# Reshaping a nanobody against an actinomycete monooxygenase

Target, the monooxygenase or possibly one domain of it: MTDNGITLIDAWELPEDRIEESIARWRERVGLIHAAPGFRDARLHRRLFPESRFGLVNVAHWDSIEARDEALANPSFTASAATATSYATVHGGWYEVAAEFLDAGTR

Starting nanobody: QVQLQESGGGLVQAGGSLRLSCAASGSIPSNVYMTWYRQAPGKQREWVATMYSGGLKRYASSVEGRFTLSRDNAKNTVYLQMNSLKPEDTAVYYCNLDTGFPFYWGQGTQVTVSS

This is the structural model for those sequences.
């Protein structure tokens, strides 16, 4: 069996004028945590059309939930504490691969 | 929006117990978790324990067996029961909600364990 790890998907509802700030903050966070053991990759998606409900969608892959827990607890991989903000609403969850379709030689 | 409120700190003698609370208002998405951190004077922040919204619990090795997470589902509140407290447990304890943009509230709650 192939080890597919675990997928984190977060979708944010946020004001249009906060999208660039949120991308910058995401870059800061991933710029630290990507070096942690068990991180695989992450990609942040910006909506193409203003009628889409979610301004940003993050898709990240980790070896396990435990690896991410350990990374978040380690100050070497996390930013200092920041004051919480309530301008965004997050919808998300953890997923495993249930099915996939890949063309030969496409990567 | 979710807001968190920490409580339950205080002064206790070594060997004693305290219960910390982290209460959330509003709905918590399934991928988020409530995490306890602590920071002693002059030291870096240290992870203590995590409760996932689905009920999975994890503990730092320094507290495992002495600290216990529990949950009141009706109140969206996670408790940290701290037993057999040691002077080394003296710190400000912070509750955190991590959704990809970590959140921290206020000043935390002070726990002081006298020898």
């Amino acid at each position: 069996m192939t080890d597919n790890g675990i997928t984190l998907i977060d979708a944010w509802e946020l004001p249009e004028d906060r999208i660039e700030e949120s991308i910058a903050r995401w870059r800061e966070r991933v710029g630290l945590i990507h070096a942690a053991p068990g991180f695989r990759d992450a990609r942040l998606h910006r909506r193409l059309f203003p009628e889409s409900r979610f301004g940003l969608v993050n898709v990240a892959h980790w070896d396990s939930i435990e690896a991410r827990d350990e990374a978040l607890a380690n100050p070497s991989f996390t930013a200092s504490a920041a004051t919480a903000t309530s301008y965004a609403t997050v919808h998300g969850g953890w997923y495993e691969v249930a099915a996939e379709f890949l063309d030969a030689g496409t990567r | 929006q979710v807001q968190l409120q920490e409580s339950g700190g205080g002064l206790v003698q070594a060997g004693g117990s305290l219960r910390l609370s982290c209460a959330a208002s509003g709905s918590i998405p399934s991928n988020v978790y409530m995490t306890w951190y602590r920071q002693a004077p002059g030291k870096q922040r240290e992870w203590v324990a995590t409760m996932y919204s689905g009920g999975l619990k994890r503990y730092a090795s320094s507290v495992e067996g002495r600290f216990t997470l529990s949950r009141d589902n009706a109140k969206n509140t996670v408790y940290l029961q701290m037993n057999s407290l040691k002077p080394e447990d003296t710190a400000v304890y912070y509750c955190n909600l991590d959704t990809g943009f970590p959140f921290y509230w206020g000043q935390g709650t002070q726990v002081t364990v006298s020898s």

The target site combines helices (Trp26, Arg29, Asp69, Leu72), strands (Trp12, Val90, Trp94) and a loop around Thr85. All structures and binding outcomes here are computed predictions, not measurements.

Numbering is sequential along each chain, and mutations always name binder residues. Each round is compared with the reference, the best design so far. Initially this is the starting nanobody, which has no reliably modelled pose.

## Round 1

Is N31H/R58Y, in CDR1 and CDR2 respectively, a predicted upgrade?

No, a downgrade. Neither design docks convincingly, so contacts cannot explain it.

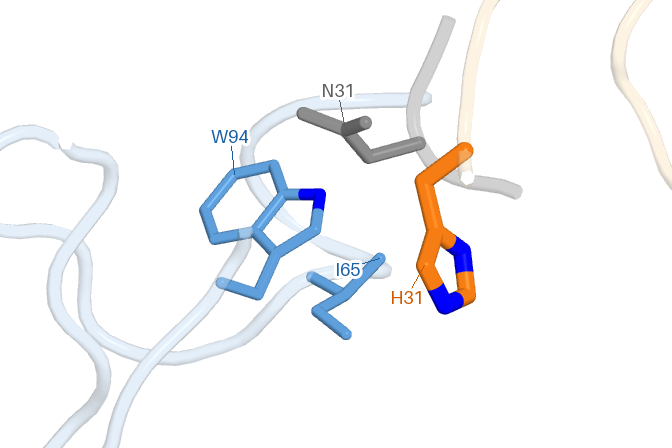
N31H near target Ile65 and Trp94, with the old side chain gray, the new one orange and target residues blue. These views use one predicted model apiece and draw its polar contacts as dashes; the text counts only contacts that most of the models share.

## Round 2

Judge the CDR1 variant P29M/N31M: does predicted binding drop?

No, it holds about steady. The pose remains uncertain, and neither methionine is kept.

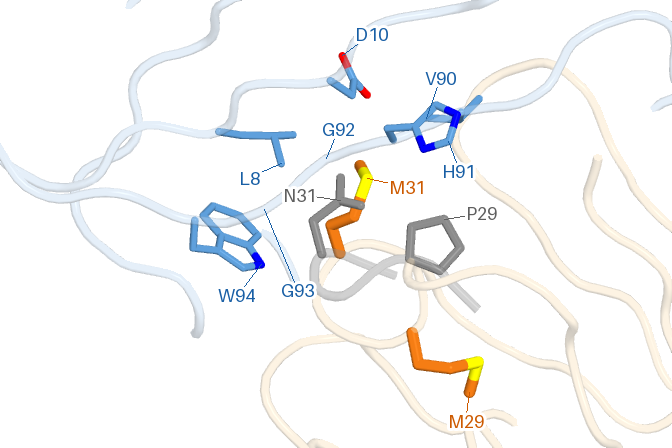
P29M/N31M near target Leu8, Asp10 and Val90 through Trp94.

## Round 3

In which direction does Y52G/F101G, in CDR2 and CDR3, push predicted binding?

Downward. Removing two aromatic rings may cost packing surface, but there is no dependable pose to check.

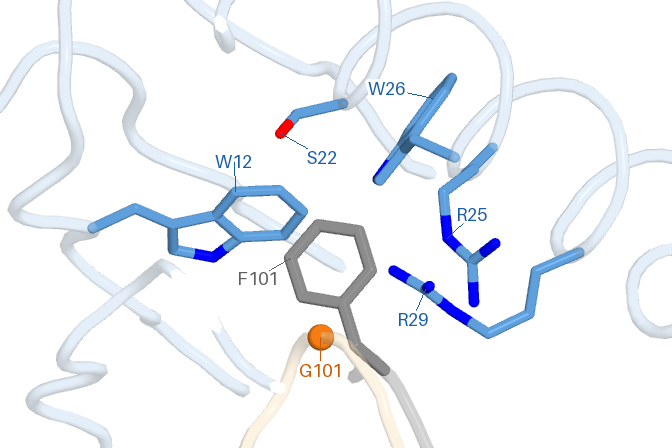
F101G near target Trp12, Trp26 and Arg29.

## Round 4

Could you say whether Y52R/G100Q, also in CDR2 and CDR3, is predicted to favour binding?

No, it is unfavourable. With placement still unresolved, the cause is unknown.

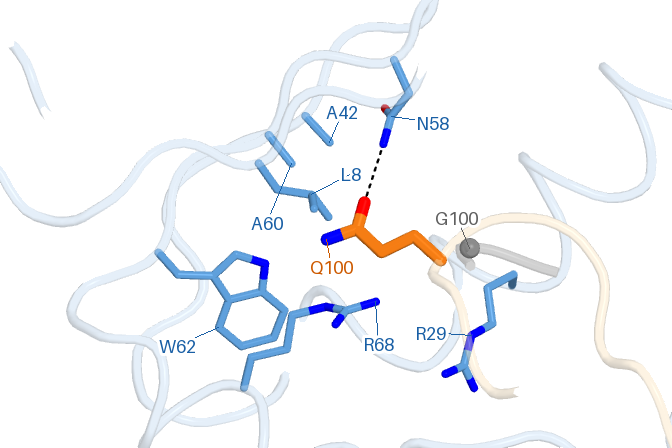
G100Q near target Leu8, Arg29 and Trp62.

## Round 5

How would you characterise the impact of P29F/Y33W/F103I, spanning CDR1 and CDR3, on the modelled bound state?

It is greatly stabilised, and this becomes the reference. A defined pose emerges, with binder Trp33 against target Leu8, Gly92, Gly93 and Trp94. Binder Ile103 grazes target Ala81 and Ala82, while Phe29 finds no consistent partner. The broad indole plausibly suits a flat, glycine-rich strand, though the three mutations share the credit.

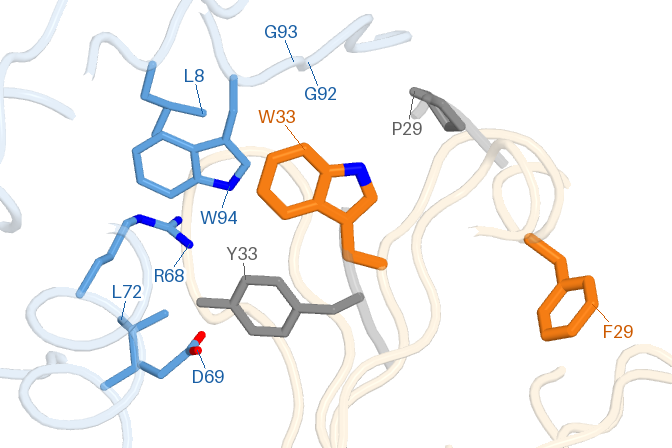
P29F/Y33W near target Leu8, Gly92, Gly93 and Trp94.

## Round 6

In CDR3, Phe101 rests on target Trp12 and Arg29, and Pro102 brushes Arg29 and Ala81. Is F101L/P102S a predicted upgrade?

Yes, an upgrade, and the new reference. Leu101 nestles among target Trp12, Ser22, Trp26 and Thr85, while Ser102 makes only light contacts. The backbones of binder Thr99 and Gly100 gain hydrogen bonds to target Trp12 and Arg29, although binder Trp33 leaves Gly93. Leucine may fit this pocket better, and removing proline may let the loop settle.

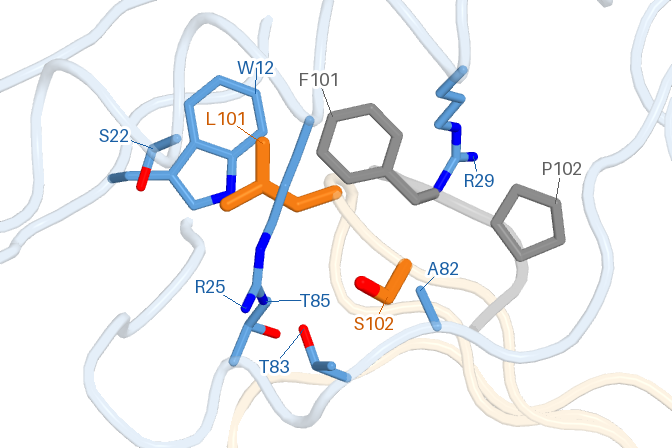
F101L/P102S near target Trp12, Ser22, Arg29 and Thr85.

## Round 7

Binder Thr99 hydrogen-bonds to target Trp12 and Thr85, Gly100 bonds to Arg29, and Ser102 skims Arg25, Arg29, Thr83 and Thr85. Judge T99M/G100L/S102T: does predicted binding drop?

No, it stays about level, and the reference stands. Leu100 keeps the backbone bond and adds packing on target Asp10 and Val90, but Met99 and Thr102 make scant contact. Position 99's bonds disappear, as does the salt bridge from binder Asp98 to target Arg29, while new hydrogen bonds form elsewhere. Gains and losses seem to cancel.

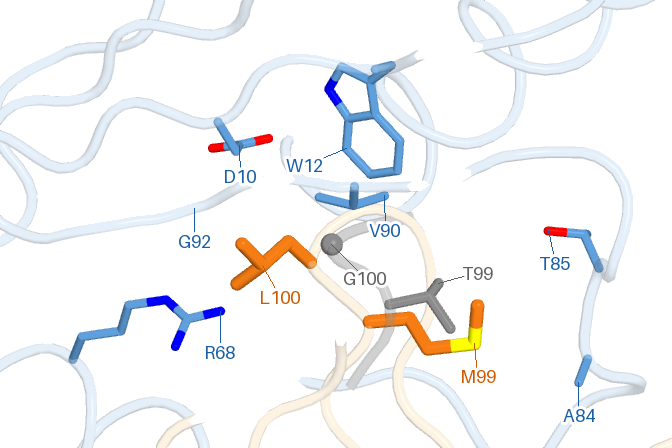
T99M/G100L near target Asp10, Trp12, Thr85 and Val90.

## Round 8

Binder Arg58 lies against target Ile65 and forms salt bridges with Glu66 and Asp69, while Gly100 bonds to Arg29. Which way does R58Y/G100L push predicted binding?

Downward. The pose moves, Tyr58 packs without salt bridges, and Leu100 trades the Arg29 bond for target Leu8, Val90 and Gly92. Binder Thr99 also loses its bond to target Trp12. Since round 7 tolerates Leu100, the missing positive charge is the likelier cause.

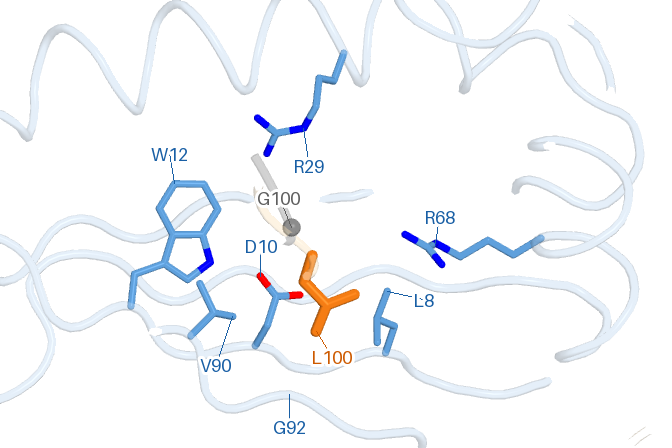
G100L near target Leu8, Arg29, Val90 and Gly92.

## Round 9

In CDR1, Ser27 grazes target Ser86 and Ile28 leans on it, while binder Arg58 holds its salt bridges. Is S27T/I28T/R58S predicted to be a favourable change?

No, unfavourable. Neither threonine keeps a stable contact, and Ser58 only brushes target Asp69. Lost charge pairing and lost CDR1 packing may both contribute.

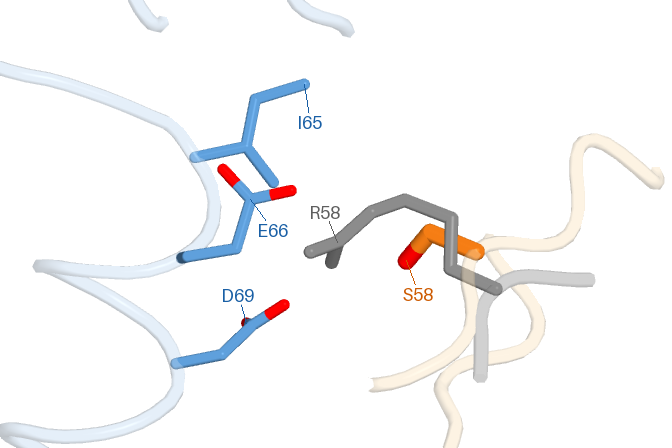
R58S near target Ile65, Glu66 and Asp69.

## Round 10

Binder Tyr52 packs against and hydrogen-bonds to target Trp94, and Leu101 occupies the Trp12/Trp26 pocket. What does Y52D/L101S do to the modelled bound state?

It is strongly destabilised. Asp52 has no lasting partner, Ser101 reaches only target Trp12 and Arg25, and binder Thr99 loses its Trp12 bond. Small polar groups probably cannot replace the lost nonpolar surface, despite a new bond from binder Ser53 to target Gly92.

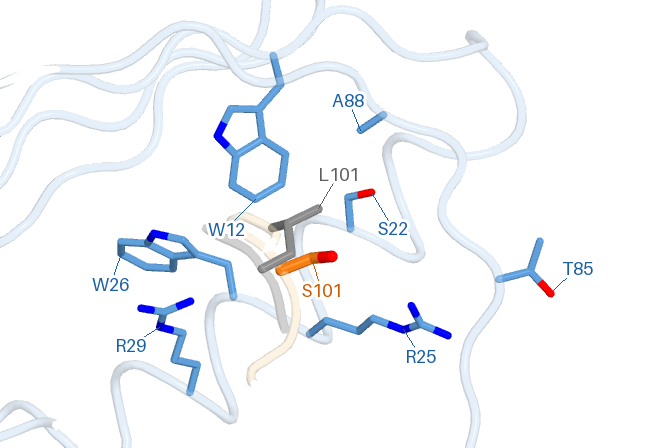
L101S near target Trp12, Ser22, Arg25 and Trp26.

## Round 11

Binder Trp33 covers target Leu8, Gly92 and Trp94, while Arg58 pairs with Glu66 and Asp69. Is W33M/R58L a predicted upgrade?

No, a downgrade. Met33 merely grazes target Arg68, Leu58 retains only Ile65, and binder Tyr52 switches its hydrogen bond from target Trp94 to Asp69. Both ring packing and charge pairing go, so either could be responsible.

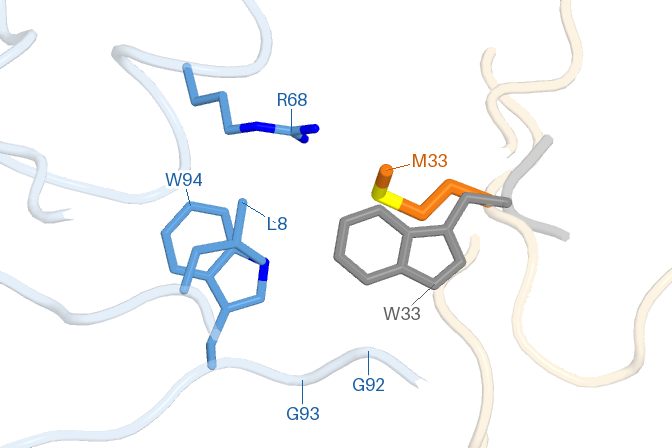
W33M near target Leu8, Arg68, Gly92 and Trp94.

## Round 12

Binder Thr99 bonds to target Trp12 and Thr85, and Ser102 sits loosely by Arg25, Arg29, Thr83 and Thr85. Judge T99G/S102A: does predicted binding drop?

No, it climbs sharply, giving a new reference. The pose shifts and Ala102 packs against target Ala88, Thr89 and Val90. Gly99 keeps the backbone bond to Trp12, though binder Tyr52 loses its bond to Trp94. Glycine's flexibility and alanine's small nonpolar group may together seat CDR3 more closely.

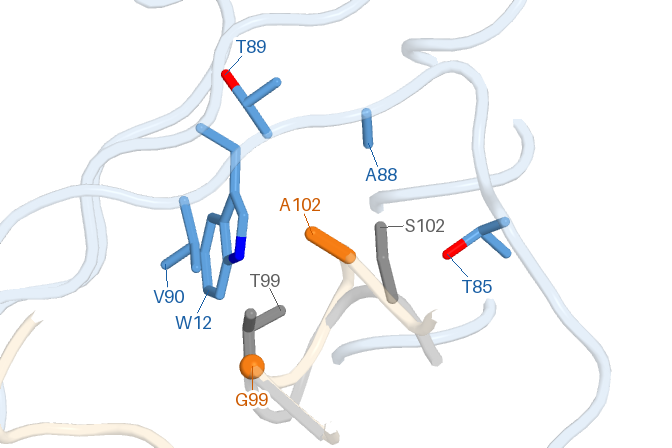
T99G/S102A near target Trp12, Ala88, Thr89 and Val90.

## Round 13

Binder Gly100 bonds to target Arg29. Leu101 now contacts Trp12, Ser22, Arg25 and Trp26, and its backbone bonds to Thr85. In which direction does G100L/L101K push predicted binding?

Steeply downward, and the model no longer places the binder reliably. Lysine would bring positive charge into a largely nonpolar pocket beside arginines. Leu100 might also crowd the reseated loop.

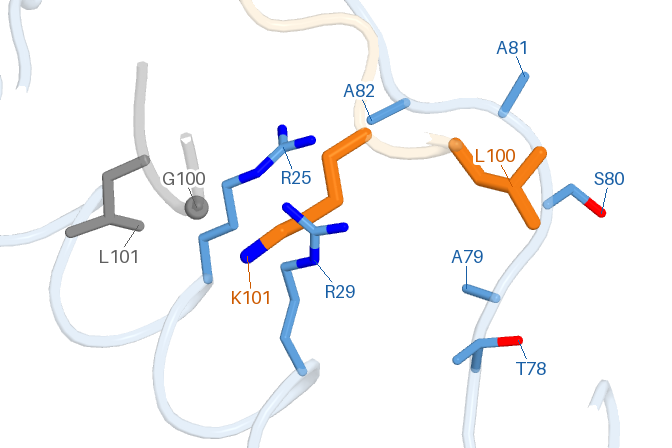
G100L/L101K overlaid on the reference pose, near target Arg25, Arg29 and Thr78 through Ala82.

## Round 14

Binder Phe29 now rests on target Val90 and His91, and Leu101 fills its pocket. Ile103 packs on target Ala82 and Ala84 and hydrogen-bonds through its backbone to Thr85. Would you expect F29P/L101I/I103M to favour binding?

No, it is predicted to be very unfavourable. In an altered pose, Pro29 meets target Thr85, Ile101 loses Ser22 and Trp26, and Met103 moves to Leu72. The backbone bonds to Thr85 vanish. Shape appears to matter beyond hydrophobicity, though no mutation is isolated.

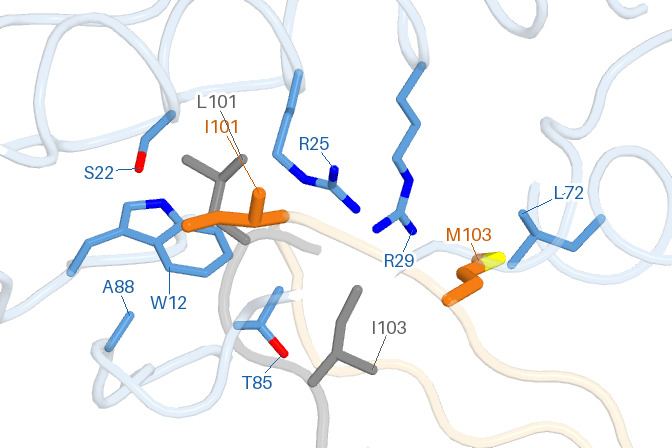
L101I/I103M near target Trp12, Arg25, Leu72 and Thr85.

## Round 15

Binder Leu101 sits between target Trp12 and Trp26, while Tyr104 packs on Ser86 and bonds to the Ala88 backbone. How does L101Y/Y104D affect the modelled bound state?

It is severely destabilised. The binder shifts, Tyr101 lands on target Val90, and Asp104 has no persistent contact. The links from binder residues 98–100 to target Arg29 and Trp12 all break. Tyrosine may be too bulky for the pocket, and aspartate cannot supply a ring's packing.

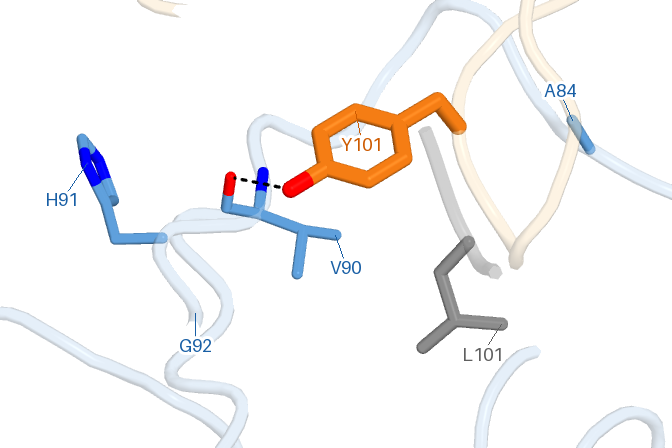
L101Y near target Ala84, Val90, His91 and Gly92.

## Round 16

Binder Asp98 forms a salt bridge with target Arg29, and Ile103 grips Ala82, Ala84 and Thr85. Is D98F/I103L a predicted upgrade?

No, a downgrade. The pose changes, with Phe98 on target Ala81 and Ala84, and Leu103 touching Ala84 and bonding to Ser86. The new contacts apparently fail to repay the lost salt bridge and Thr85 bonds.

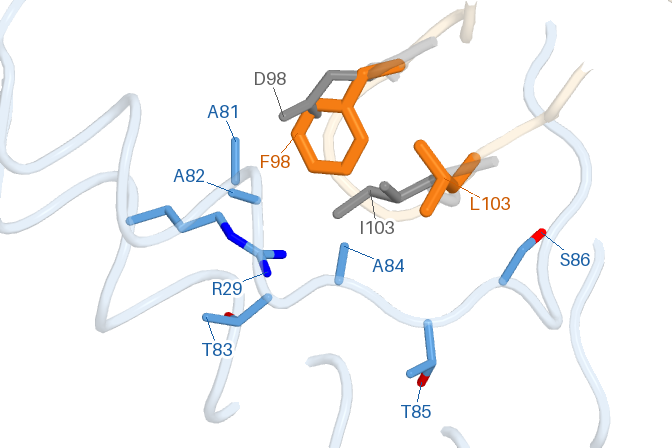
D98F/I103L near target Arg29 and Ala81 through Ser86.

## What the target wants

The best design comes from round 12 and carries P29F/Y33W/T99G/F101L/P102A/F103I. Its interface is confidently modelled, and its predicted binding far exceeds the starting nanobody's.

Final sequence: QVQLQESGGGLVQAGGSLRLSCAASGSIFSNVWMTWYRQAPGKQREWVATMYSGGLKRYASSVEGRFTLSRDNAKNTVYLQMNSLKPEDTAVYYCNLDGGLAIYWGQGTQVTVSS

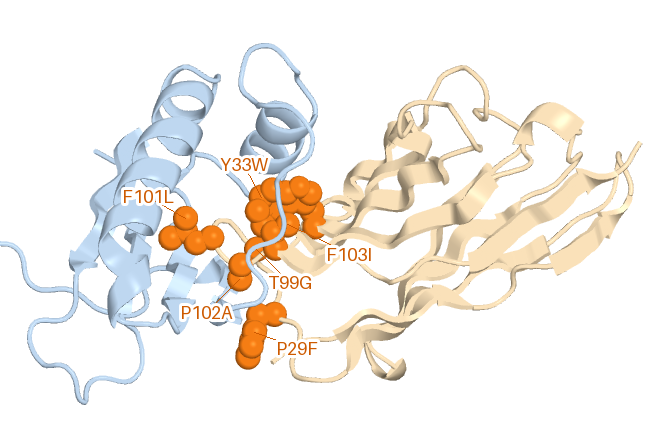
The final complex, with the target pale blue, the binder pale orange and mutated side chains as orange spheres.

The predictions favour a closely seated CDR3, although every mutation is tested in company. Binder Leu101 fills the target's Trp12/Trp26 pocket, and small Ala102 fits against Val90. Gly99 and Gly100 offer backbone bonds to target Trp12 and Arg29, and acidic Asp98 pairs with Arg29. Branched Ile103 and aromatic Tyr104 hold the target's Ala82–Ala88 stretch.

Elsewhere, the models favour aromatics: binder Phe29 on target Val90 and His91, Trp33 now on Arg68 and Leu72, and Tyr52 on Asp69, Leu72 and Ala73. Binder Asn31 adds hydrogen bonds, including one to target Asp10, and positive Arg58 now pairs with target Glu70.

The predictions argue against polar, charged or differently shaped replacements for binder Leu101, against neutralising Arg58 or Asp98, and against trading interface rings for small polar side chains.